Student: This site has a phenylalanine in a loop, with acidic residues close by and helices alongside. It belongs to an anti-sigma factor antagonist from Lachnospiraceae, and the binder is an 80-residue minibinder.

Target: MDACYKIVRKNLILSIGPELDHHEANKLRQISDEQLRRSRARNIILDFSVTDFMDSAGVGMIIGRYKEANLRGGRVCVVNAGRPIRKLMEISGLYKLVYEYDSLDEALDNL

Starting design: NDDEYEFEGGAELTEEDLRELTEFAANYYMRKLKMPRALAVRVGRLQVDIIAGRGDFPENLAEFRRLVRDHLERRRRAAQ

Computed backbone of the complex, before any changes:
Amino acid sequence: MDACYKIVRKNLILSIGPELDHHEANKLRQISDEQLRRSRARNIILDFSVTDFMDSAGVGMIIGRYKEANLRGGRVCVVNAGRPIRKLMEISGLYKLVYEYDSLDEALDNL
Amino acid sequence: NDDEYEFEGGAELTEEDLRELTEFAANYYMRKLKMPRALAVRVGRLQVDIIAGRGDFPENLAEFRRLVRDHLERRRRAAQ
């Protein structure tokens, strides 16, 4: 079982590594494409609990996941984001597209 | 998609935010790519500008790519 994802009901939960860079973004995009195809998941939950930084490739990956989930009638949300990740989301405009919750449990309760 | 997406930006970027995020990005480039501090700060600032939709996106992306490429080439030569 791949430790970087889990499916709970309609939610694909992606555990993001310490840096969301080109390599991590490509990996997570490939995993989410496959798992959305193979399951009935519609929502994507991005878990930033150990993530300290992301670059423009990370921001682009999140936008791509929003578009993919939106085509399926689902949402994208971010959980456990620390201050630097929240600030990057603020300045990039990502909060216009995705939801944020304080924890994974809170996200699961609201989706 | 790729890291070529041009972002529209969001909340207004304060000078304090710019400094903090640039330092954060610079630390990543110093650790991950072994960049000297001065170069890492330049590259970090470009990343923050790109993410925030600030400045001229094609110019910022090209300069970012050039600086990273030149650095990696210098390291490759040094390792030979």
């Amino acid at each position: 079982m791949d430790a970087c994802y889990k499916i709970v009901r309609k939610n694909l939960i992606l555990s993001i590594g310490p840096e969301l860079d080109h390599h991590e973004a490509n990996k997570l995009r490939q995993i989410s494409d496959e798992q959305l195809r193979r399951s009935r998941a519609r929502n994507i939950i991005l878990d930033f609990s150990v993530t300290d930084f992301m670059d423009s490739a990370g921001v682009g990956m999140i936008i791509g996941r929003y578009k993919e989930a939106n085509l399926r009638g689902g949402r994208v949300c971010v959980v456990n984001a620390g201050r630097p990740i929240r600030k990057l989301m603020e300045i990039s405009g990502l909060y216009k597209l995705v939801y944020e919750y304080d924890s994974l449990d809170e996200a699961l309760d609201n989706l | 998609n790729d890291d070529e997406y041009e972002f529209e930006g969001g909340a207004e970027l304060t000078e304090e935010d710019l400094r903090e995020l640039t330092e954060f990005a610079a630390n990543y480039y110093m650790r991950k790519l072994k960049m000297p501090r001065a170069l890492a700060v330049r590259v970090g600032r470009l990343q923050v500008d790109i993410i925030a939709g600030r400045g001229d996106f094609p110019e910022n992306l090209a300069e970012f790519r050039r600086l990273v490429r030149d650095h990696l080439e210098r390291r490759r030569r040094a390792a030979q």

How do they fit together?

Tutor: Every structure and outcome here comes from prediction, not from experiment. The binder's first helix runs past that residue, target Phe53, with one end near target Lys87 and the other near Glu19. Its second helix meets target Ser56, and its opening loop passes target Ile63 and Ile91.

Student: What does A11G/R31Y do, in the opening loop and first helix?

Tutor: The design ranks lower than the start. Binder Ala11 lies against target Glu90 and shares a backbone hydrogen bond with it, whereas glycine only grazes it. Tyr31 gives up the arginine's salt bridge to target Glu19. A floppier loop or the lost charge could be responsible, and the start remains the current lead.

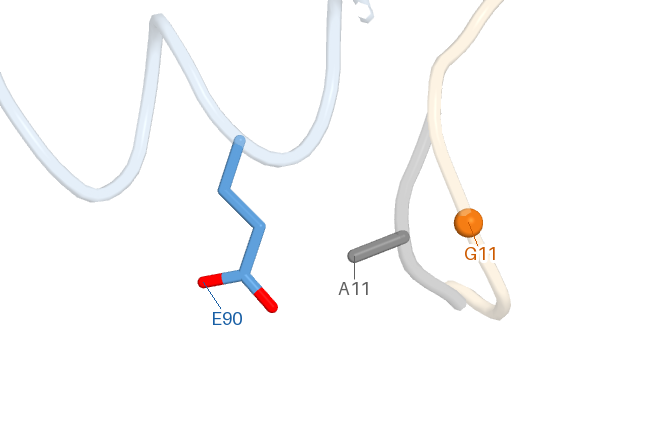
A11G beside target Glu90, with the old side chain in gray, the new in orange and the target in blue. The close-ups each come from a single predicted structure, whose polar contacts are dashed; a bond that most other predictions lack is treated as absent in the text.

Student: What about E23Q/F24Y, both in the first helix?

Tutor: This is a better predicted binder and becomes the current lead. Neither residue at binder position 23 holds a steady contact. Phe24 rests on target Asp52, Phe53 and Pro84, while Tyr24 keeps only Pro84. Elsewhere, binder Gly9 gains a backbone hydrogen bond to target Lys96, and binder Asp3 stops packing on target His22. These contacts don't clearly explain the gain.

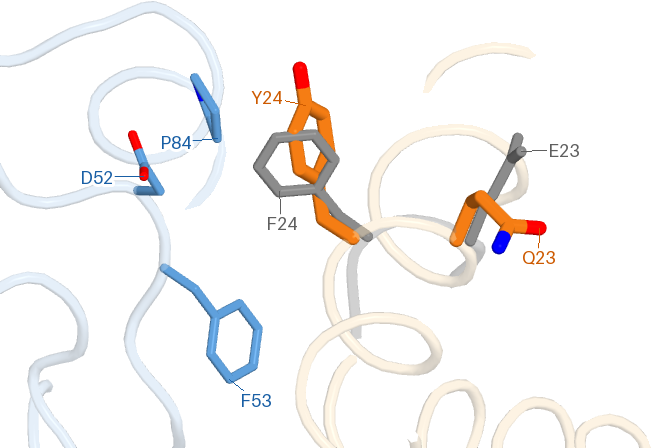
E23Q/F24Y with target Asp52, Phe53 and Pro84.

Student: And A25H, next along that helix?

Tutor: It ranks higher, so the histidine is carried forward. Binder Ala25 reaches only target Phe53. His25 also lies against target Asp55 and Leu88 and hydrogen-bonds to the backbone of Met54. Binder Tyr24 now meets target Phe53 too, and bonds to the backbone of Asp52 and Met54. Rings with polar groups seem to suit this loop, because they can both cover its side chains and pair with its backbone.

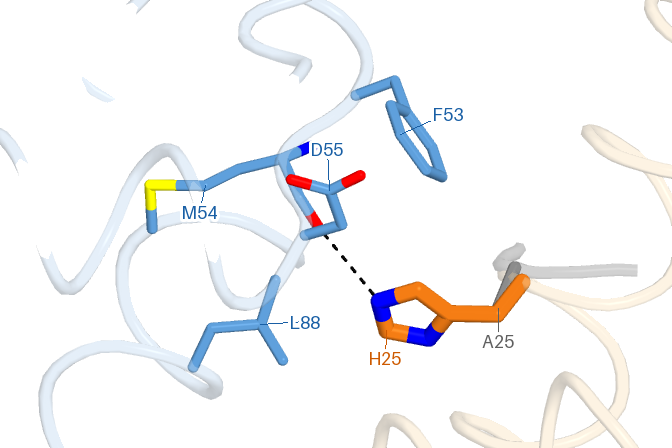
A25H with target Phe53, Met54, Asp55 and Leu88.

Student: How does F7M/K32R fare, in the opening loop and first helix?

Tutor: It ranks about level with the current lead, which stays. Binder Phe7 covers target Ser56, Val59, Gly60 and Ile63. The flexible methionine keeps Val59 and Ile63 and trades the others for Ser92, Gly93 and Leu94. Binder Arg32 preserves the lysine's salt bridge to target Glu19 and adds some packing. Each change retains the basic chemistry, which may be why little moves.

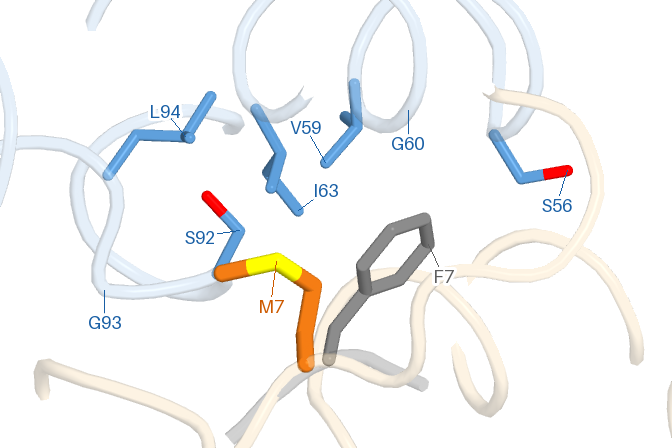
F7M with target Ser56, Val59, Gly60, Ile63 and Ser92 to Leu94.

Student: What happens with Y28K, in the first helix?

Tutor: The result is a poorer predicted binder, and we keep the tyrosine. Binder Tyr28 lies against target Glu19 and Phe53 and hydrogen-bonds to Asp21. Lysine still touches the first two and forms a salt bridge with Glu19, but the Asp21 bond goes. Apparently the added charge cannot replace the ring and its hydroxyl, perhaps because binder Arg31 and Lys32 already pair with that glutamate.

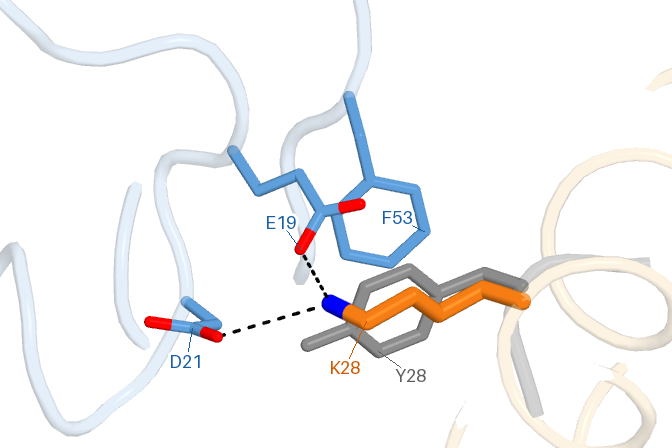
Y28K with target Glu19, Asp21 and Phe53.

Student: And A52S, in the second helix?

Tutor: The ranking is essentially unchanged, as is the current lead. Binder Ser52 sits against target Ile91 just as alanine does. The two are similar in size, and the hydroxyl finds no bonding partner on the target.

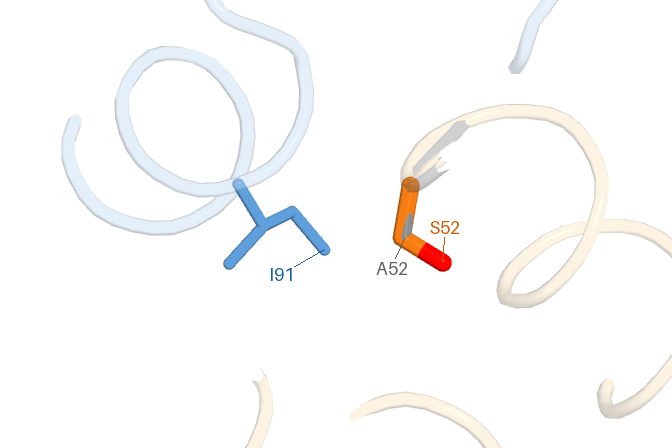
A52S beside target Ile91.

Student: What about A11L/L21E, in the opening loop and first helix?

Tutor: That design ranks far lower and is dropped. Binder Leu11 keeps the alanine's contacts with target Glu90. Binder Leu21 rests on target Lys87 and Leu88, while glutamate leaves Leu88 for Ile91 and forms no salt bridge with Lys87. Binder Tyr24 also loses its bond to target Met54. A charge on this greasy patch is the likelier cause, though the two changes aren't separated.

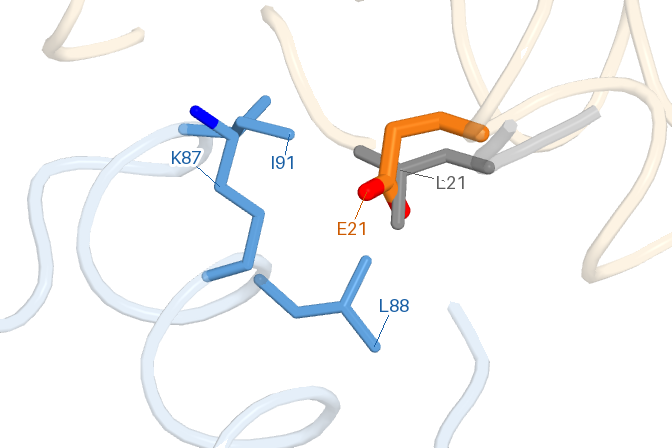
L21E with target Lys87, Leu88 and Ile91.

Student: What does Y29N do, in the first helix?

Tutor: It makes a poorer predicted binder, so Tyr29 stays. That tyrosine only brushes target Asp55, and asparagine has no stable contact. So small a loss hardly explains the result. The ring might support the binder's own fold, and asparagine is also a weak helix former.

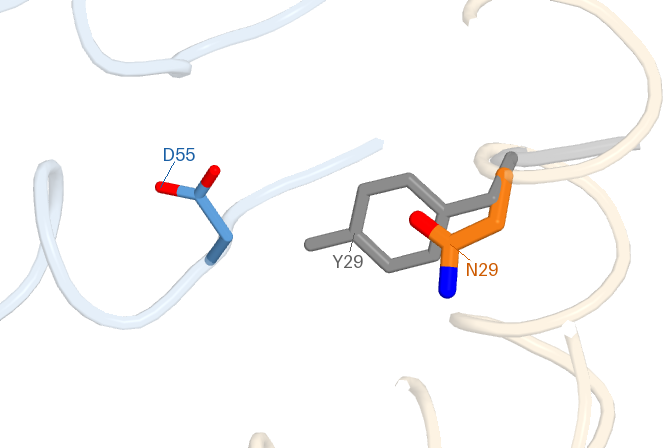
Y29N beside target Asp55.

Student: And L21A on its own?

Tutor: It ranks far below the current lead and is set aside. Alanine only skims target Lys87 and Leu88, which the leucine covers. Binder Tyr24 also loses its hold on target Asp52 and Phe53, and binder Asp17 ends up near the like-charged target Glu90. This isolated change suggests that nonpolar bulk at position 21 helps seat the whole helix.

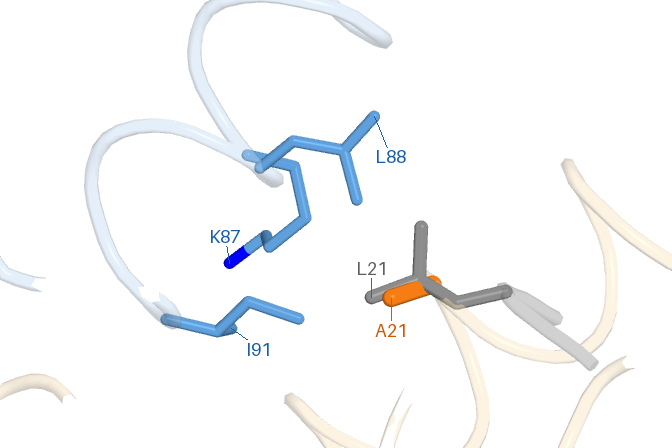
L21A with target Lys87, Leu88 and Ile91.

Student: How about G9V/Y28L, in the opening loop and first helix?

Tutor: This is a much poorer predicted binder, and neither change is kept. Binder Gly9 bonds through its backbone to target Ser92 and Lys96. Valine loses both bonds, possibly because it cannot adopt glycine's backbone shape. Binder Leu28 retains target Phe53 but loses Glu19 and the bond to Asp21. Either change could account for the drop.

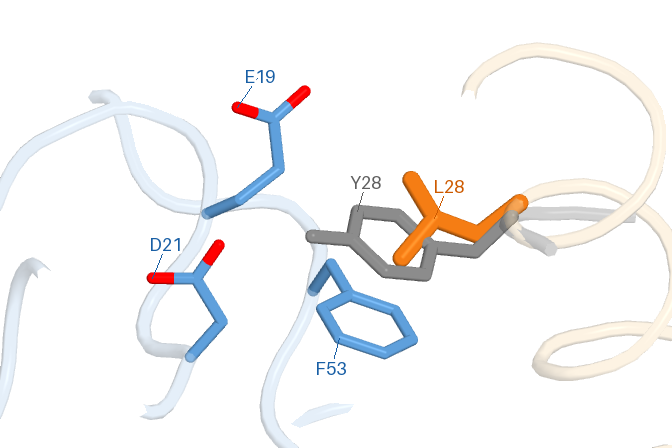
Y28L with target Glu19, Asp21 and Phe53.

Student: What comes of I50L, in the second helix?

Tutor: It ranks about the same, so Ile50 remains. Leucine lies more fully against target Ser56, which isoleucine just touches, and binder Gln47 gains contact with target Asp55. A little more nonpolar contact with a small polar residue seems to be worth little.

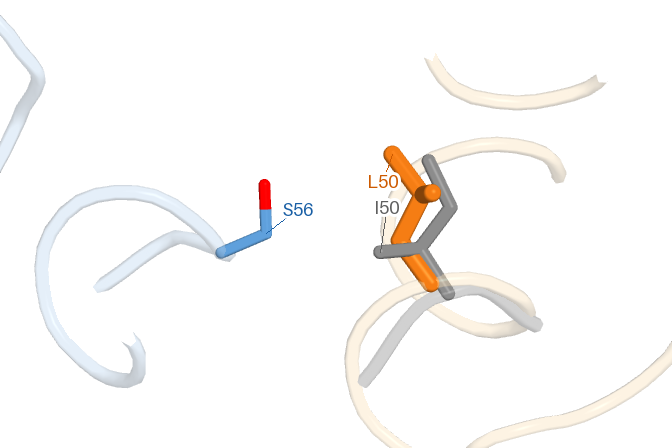
I50L beside target Ser56.

Student: And F7V/L21F, in the opening loop and first helix?

Tutor: The design ranks higher and takes over as the current lead. Binder Phe21 keeps target Lys87 and Leu88 and extends to Pro84 and Ile91. Binder Val7 makes only glancing contacts where phenylalanine packed. Binder Tyr29 gains a hydrogen bond to target Asp55, while binder Ile51 and Ala52 ease away from target Ile91. Broader coverage of the nonpolar patch plausibly helps, but neither change is tested alone.

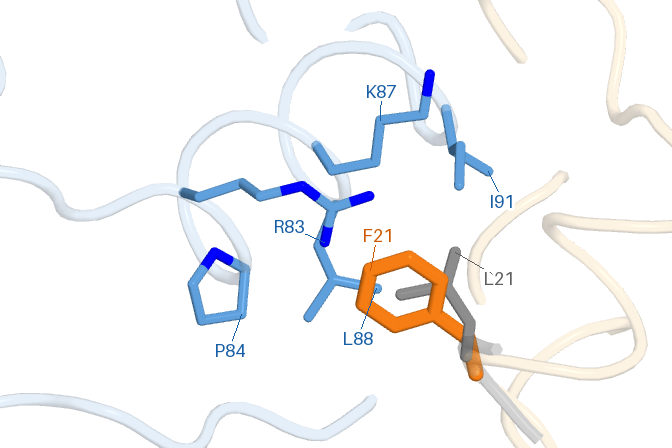
L21F with target Arg83, Pro84, Lys87, Leu88 and Ile91.

Student: What about D3W/A52I, in the opening loop and second helix?

Tutor: It is a poorer predicted binder, and we discard it. Binder Asp3 grazes target Ala57, and tryptophan merely grazes Ser56, so its large ring finds little to cover. Binder Ile52 presses on target Ile91, but binder Phe21 loses that contact, and binder Tyr5 leaves target Gly60 and Gly64. The larger residues may be displacing useful neighbours.

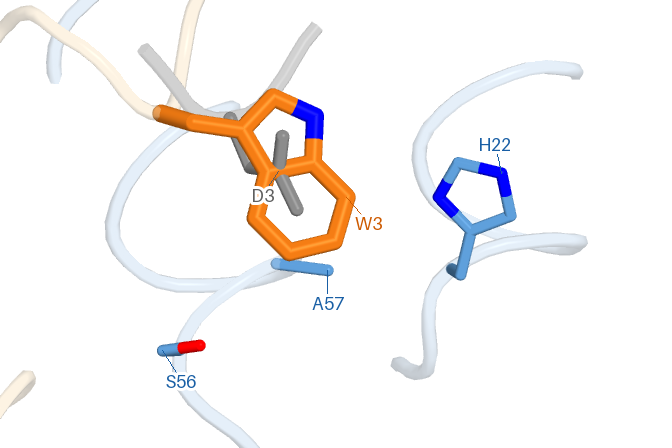
D3W with target His22, Ser56 and Ala57.

Student: And E6I/L13I, both in the opening loop?

Tutor: There is no real difference in rank, and the current lead holds. Either residue at binder position 6 hardly reaches target Ile63. Binder Ile13 covers target Ile91 as leucine does, a like-for-like nonpolar swap. Binder Gly10 loses its backbone bond to Ile91 without evident cost.

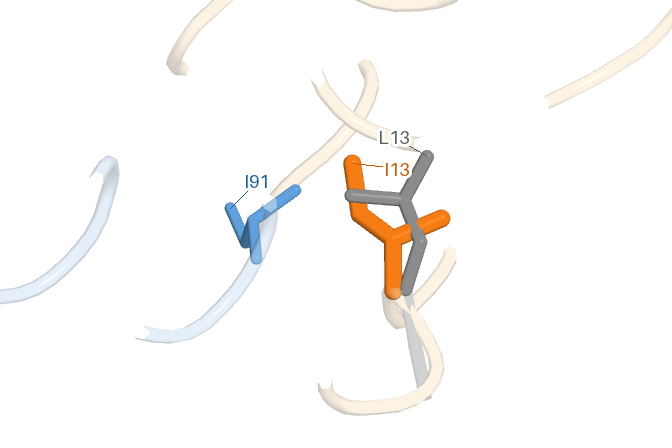
L13I beside target Ile91.

Student: What does L13M/I51K do, in the opening loop and second helix?

Tutor: It ranks far lower and is rejected. The binder has no reliable predicted placement, so there are no new contacts to read. In the current lead, binder Leu13 touches target Ile91, and binder Ile51 nestles among target Asp55, Ser56, Val59 and Leu88. Burying a lysine there would be costly, which makes it the likelier cause, although methionine could contribute.

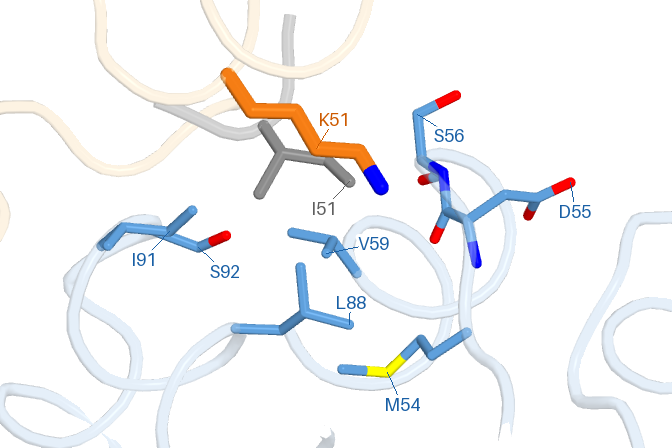
I51K with target Met54, Asp55, Ser56, Val59, Leu88, Ile91 and Ser92.

Student: How does Y5E fare, in the opening loop?

Tutor: It ranks alongside the current lead without replacing it. Binder Tyr5 lies across target Gly60, Ile63, Gly64 and Lys67. Glutamate loses Gly64 but forms a salt bridge with Lys67, and binder Asp2 gains one with target Arg65. Charge pairing may offset the missing ring.

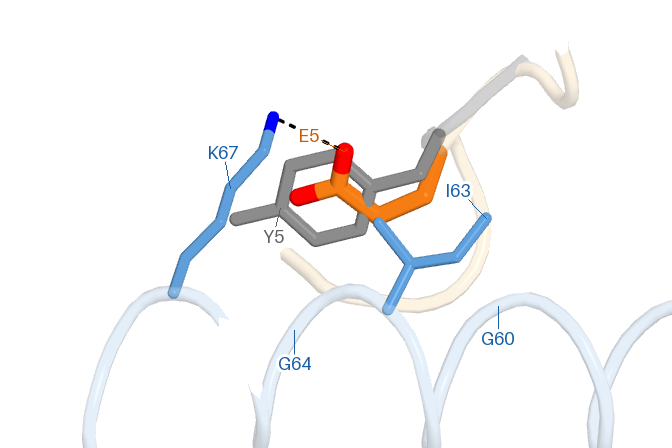
Y5E with target Gly60, Ile63, Gly64 and Lys67.

Student: And Y5H/A52F, in the opening loop and second helix?

Tutor: That gives a much poorer predicted binder, so both are dropped. Binder His5 loses target Gly64 but hydrogen-bonds to Lys67. Binder Phe52 spreads over target Leu88, Ile91 and Ser92, where alanine only brushes Ile91. Meanwhile binder Phe21 loses target Pro84 and Ile91, and binder His25 loses target Leu88. Since position 5 tolerates glutamate, crowding by Phe52 is the more plausible explanation, though it isn't isolated.

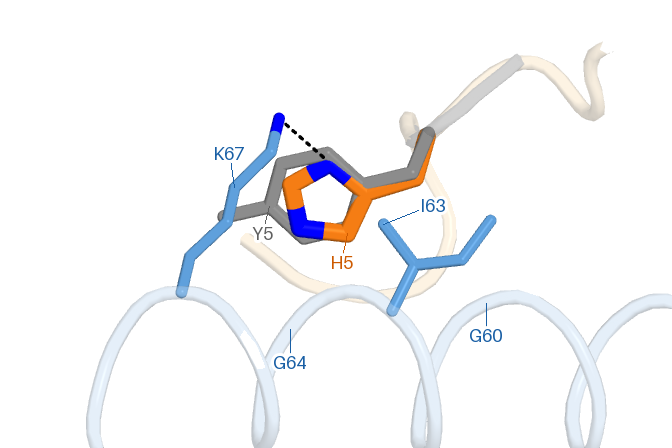
Y5H with target Gly60, Ile63, Gly64 and Lys67.

Student: What about Y28I, in the first helix?

Tutor: It ranks far lower, leaving the current lead in place. Isoleucine keeps target Phe53 but loses Glu19 and Asp21, including the hydrogen bond. Binder His25 also slips off target Leu88, and binder Tyr29 loses its bond to target Asp55. Taken with lysine and leucine, this suggests that the position needs tyrosine's combination of ring, reach and hydroxyl.

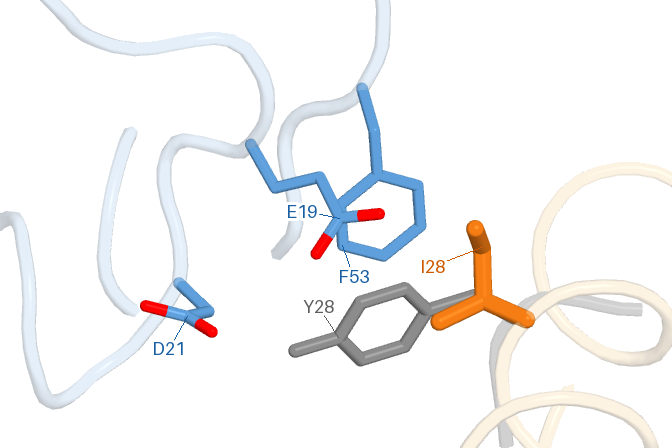
Y28I with target Glu19, Asp21 and Phe53.

Student: Which design comes out best overall?

Tutor: The one carrying F7V/L21F/E23Q/F24Y/A25H. It is a far better predicted binder than the start, and its interface is modelled with confidence.

Final design: NDDEYEVEGGAELTEEDLREFTQYHANYYMRKLKMPRALAVRVGRLQVDIIAGRGDFPENLAEFRRLVRDHLERRRRAAQ

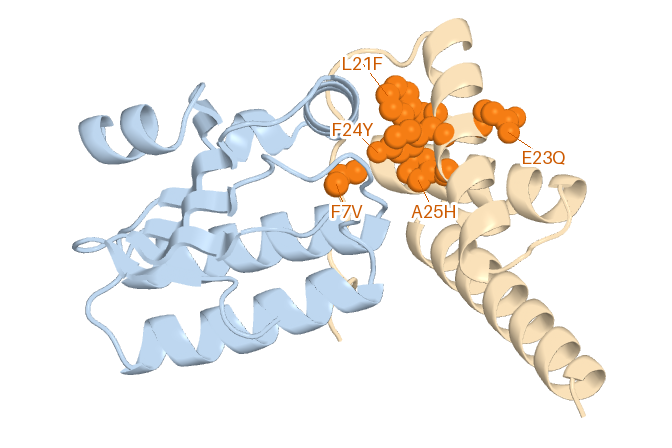
The final complex, with the target in pale blue, the binder in pale orange and the side chains that differ from the start as orange spheres.

Student: So what does this target want from a binder?

Tutor: The predictions favor a helix presenting a large nonpolar residue beside rings with polar groups. Binder Phe21 covers the patch around target Leu88. Binder Tyr24 and His25 pack around target Phe53 and bond to its loop's backbone, while binder Tyr28 spans from target Phe53 to Asp21. Binder Tyr29 is worth keeping too, and nonpolar Ile51 appears to anchor the second helix.

Around that core, the favored design pairs binder Arg31 and Lys32 with target Glu19, and binder Asp17 and Glu20 with target Lys87 and Arg83. Its Gly9 and Ala11 make backbone bonds along the target's edge. Binder positions 5, 7 and 50 allow some variation.

The predictions argue against shrinking position 21 or replacing Tyr28. With less certainty, since those changes come in pairs, they also disfavor charge at 21 or 51 and bulk at 52, where new contacts come at the expense of existing ones.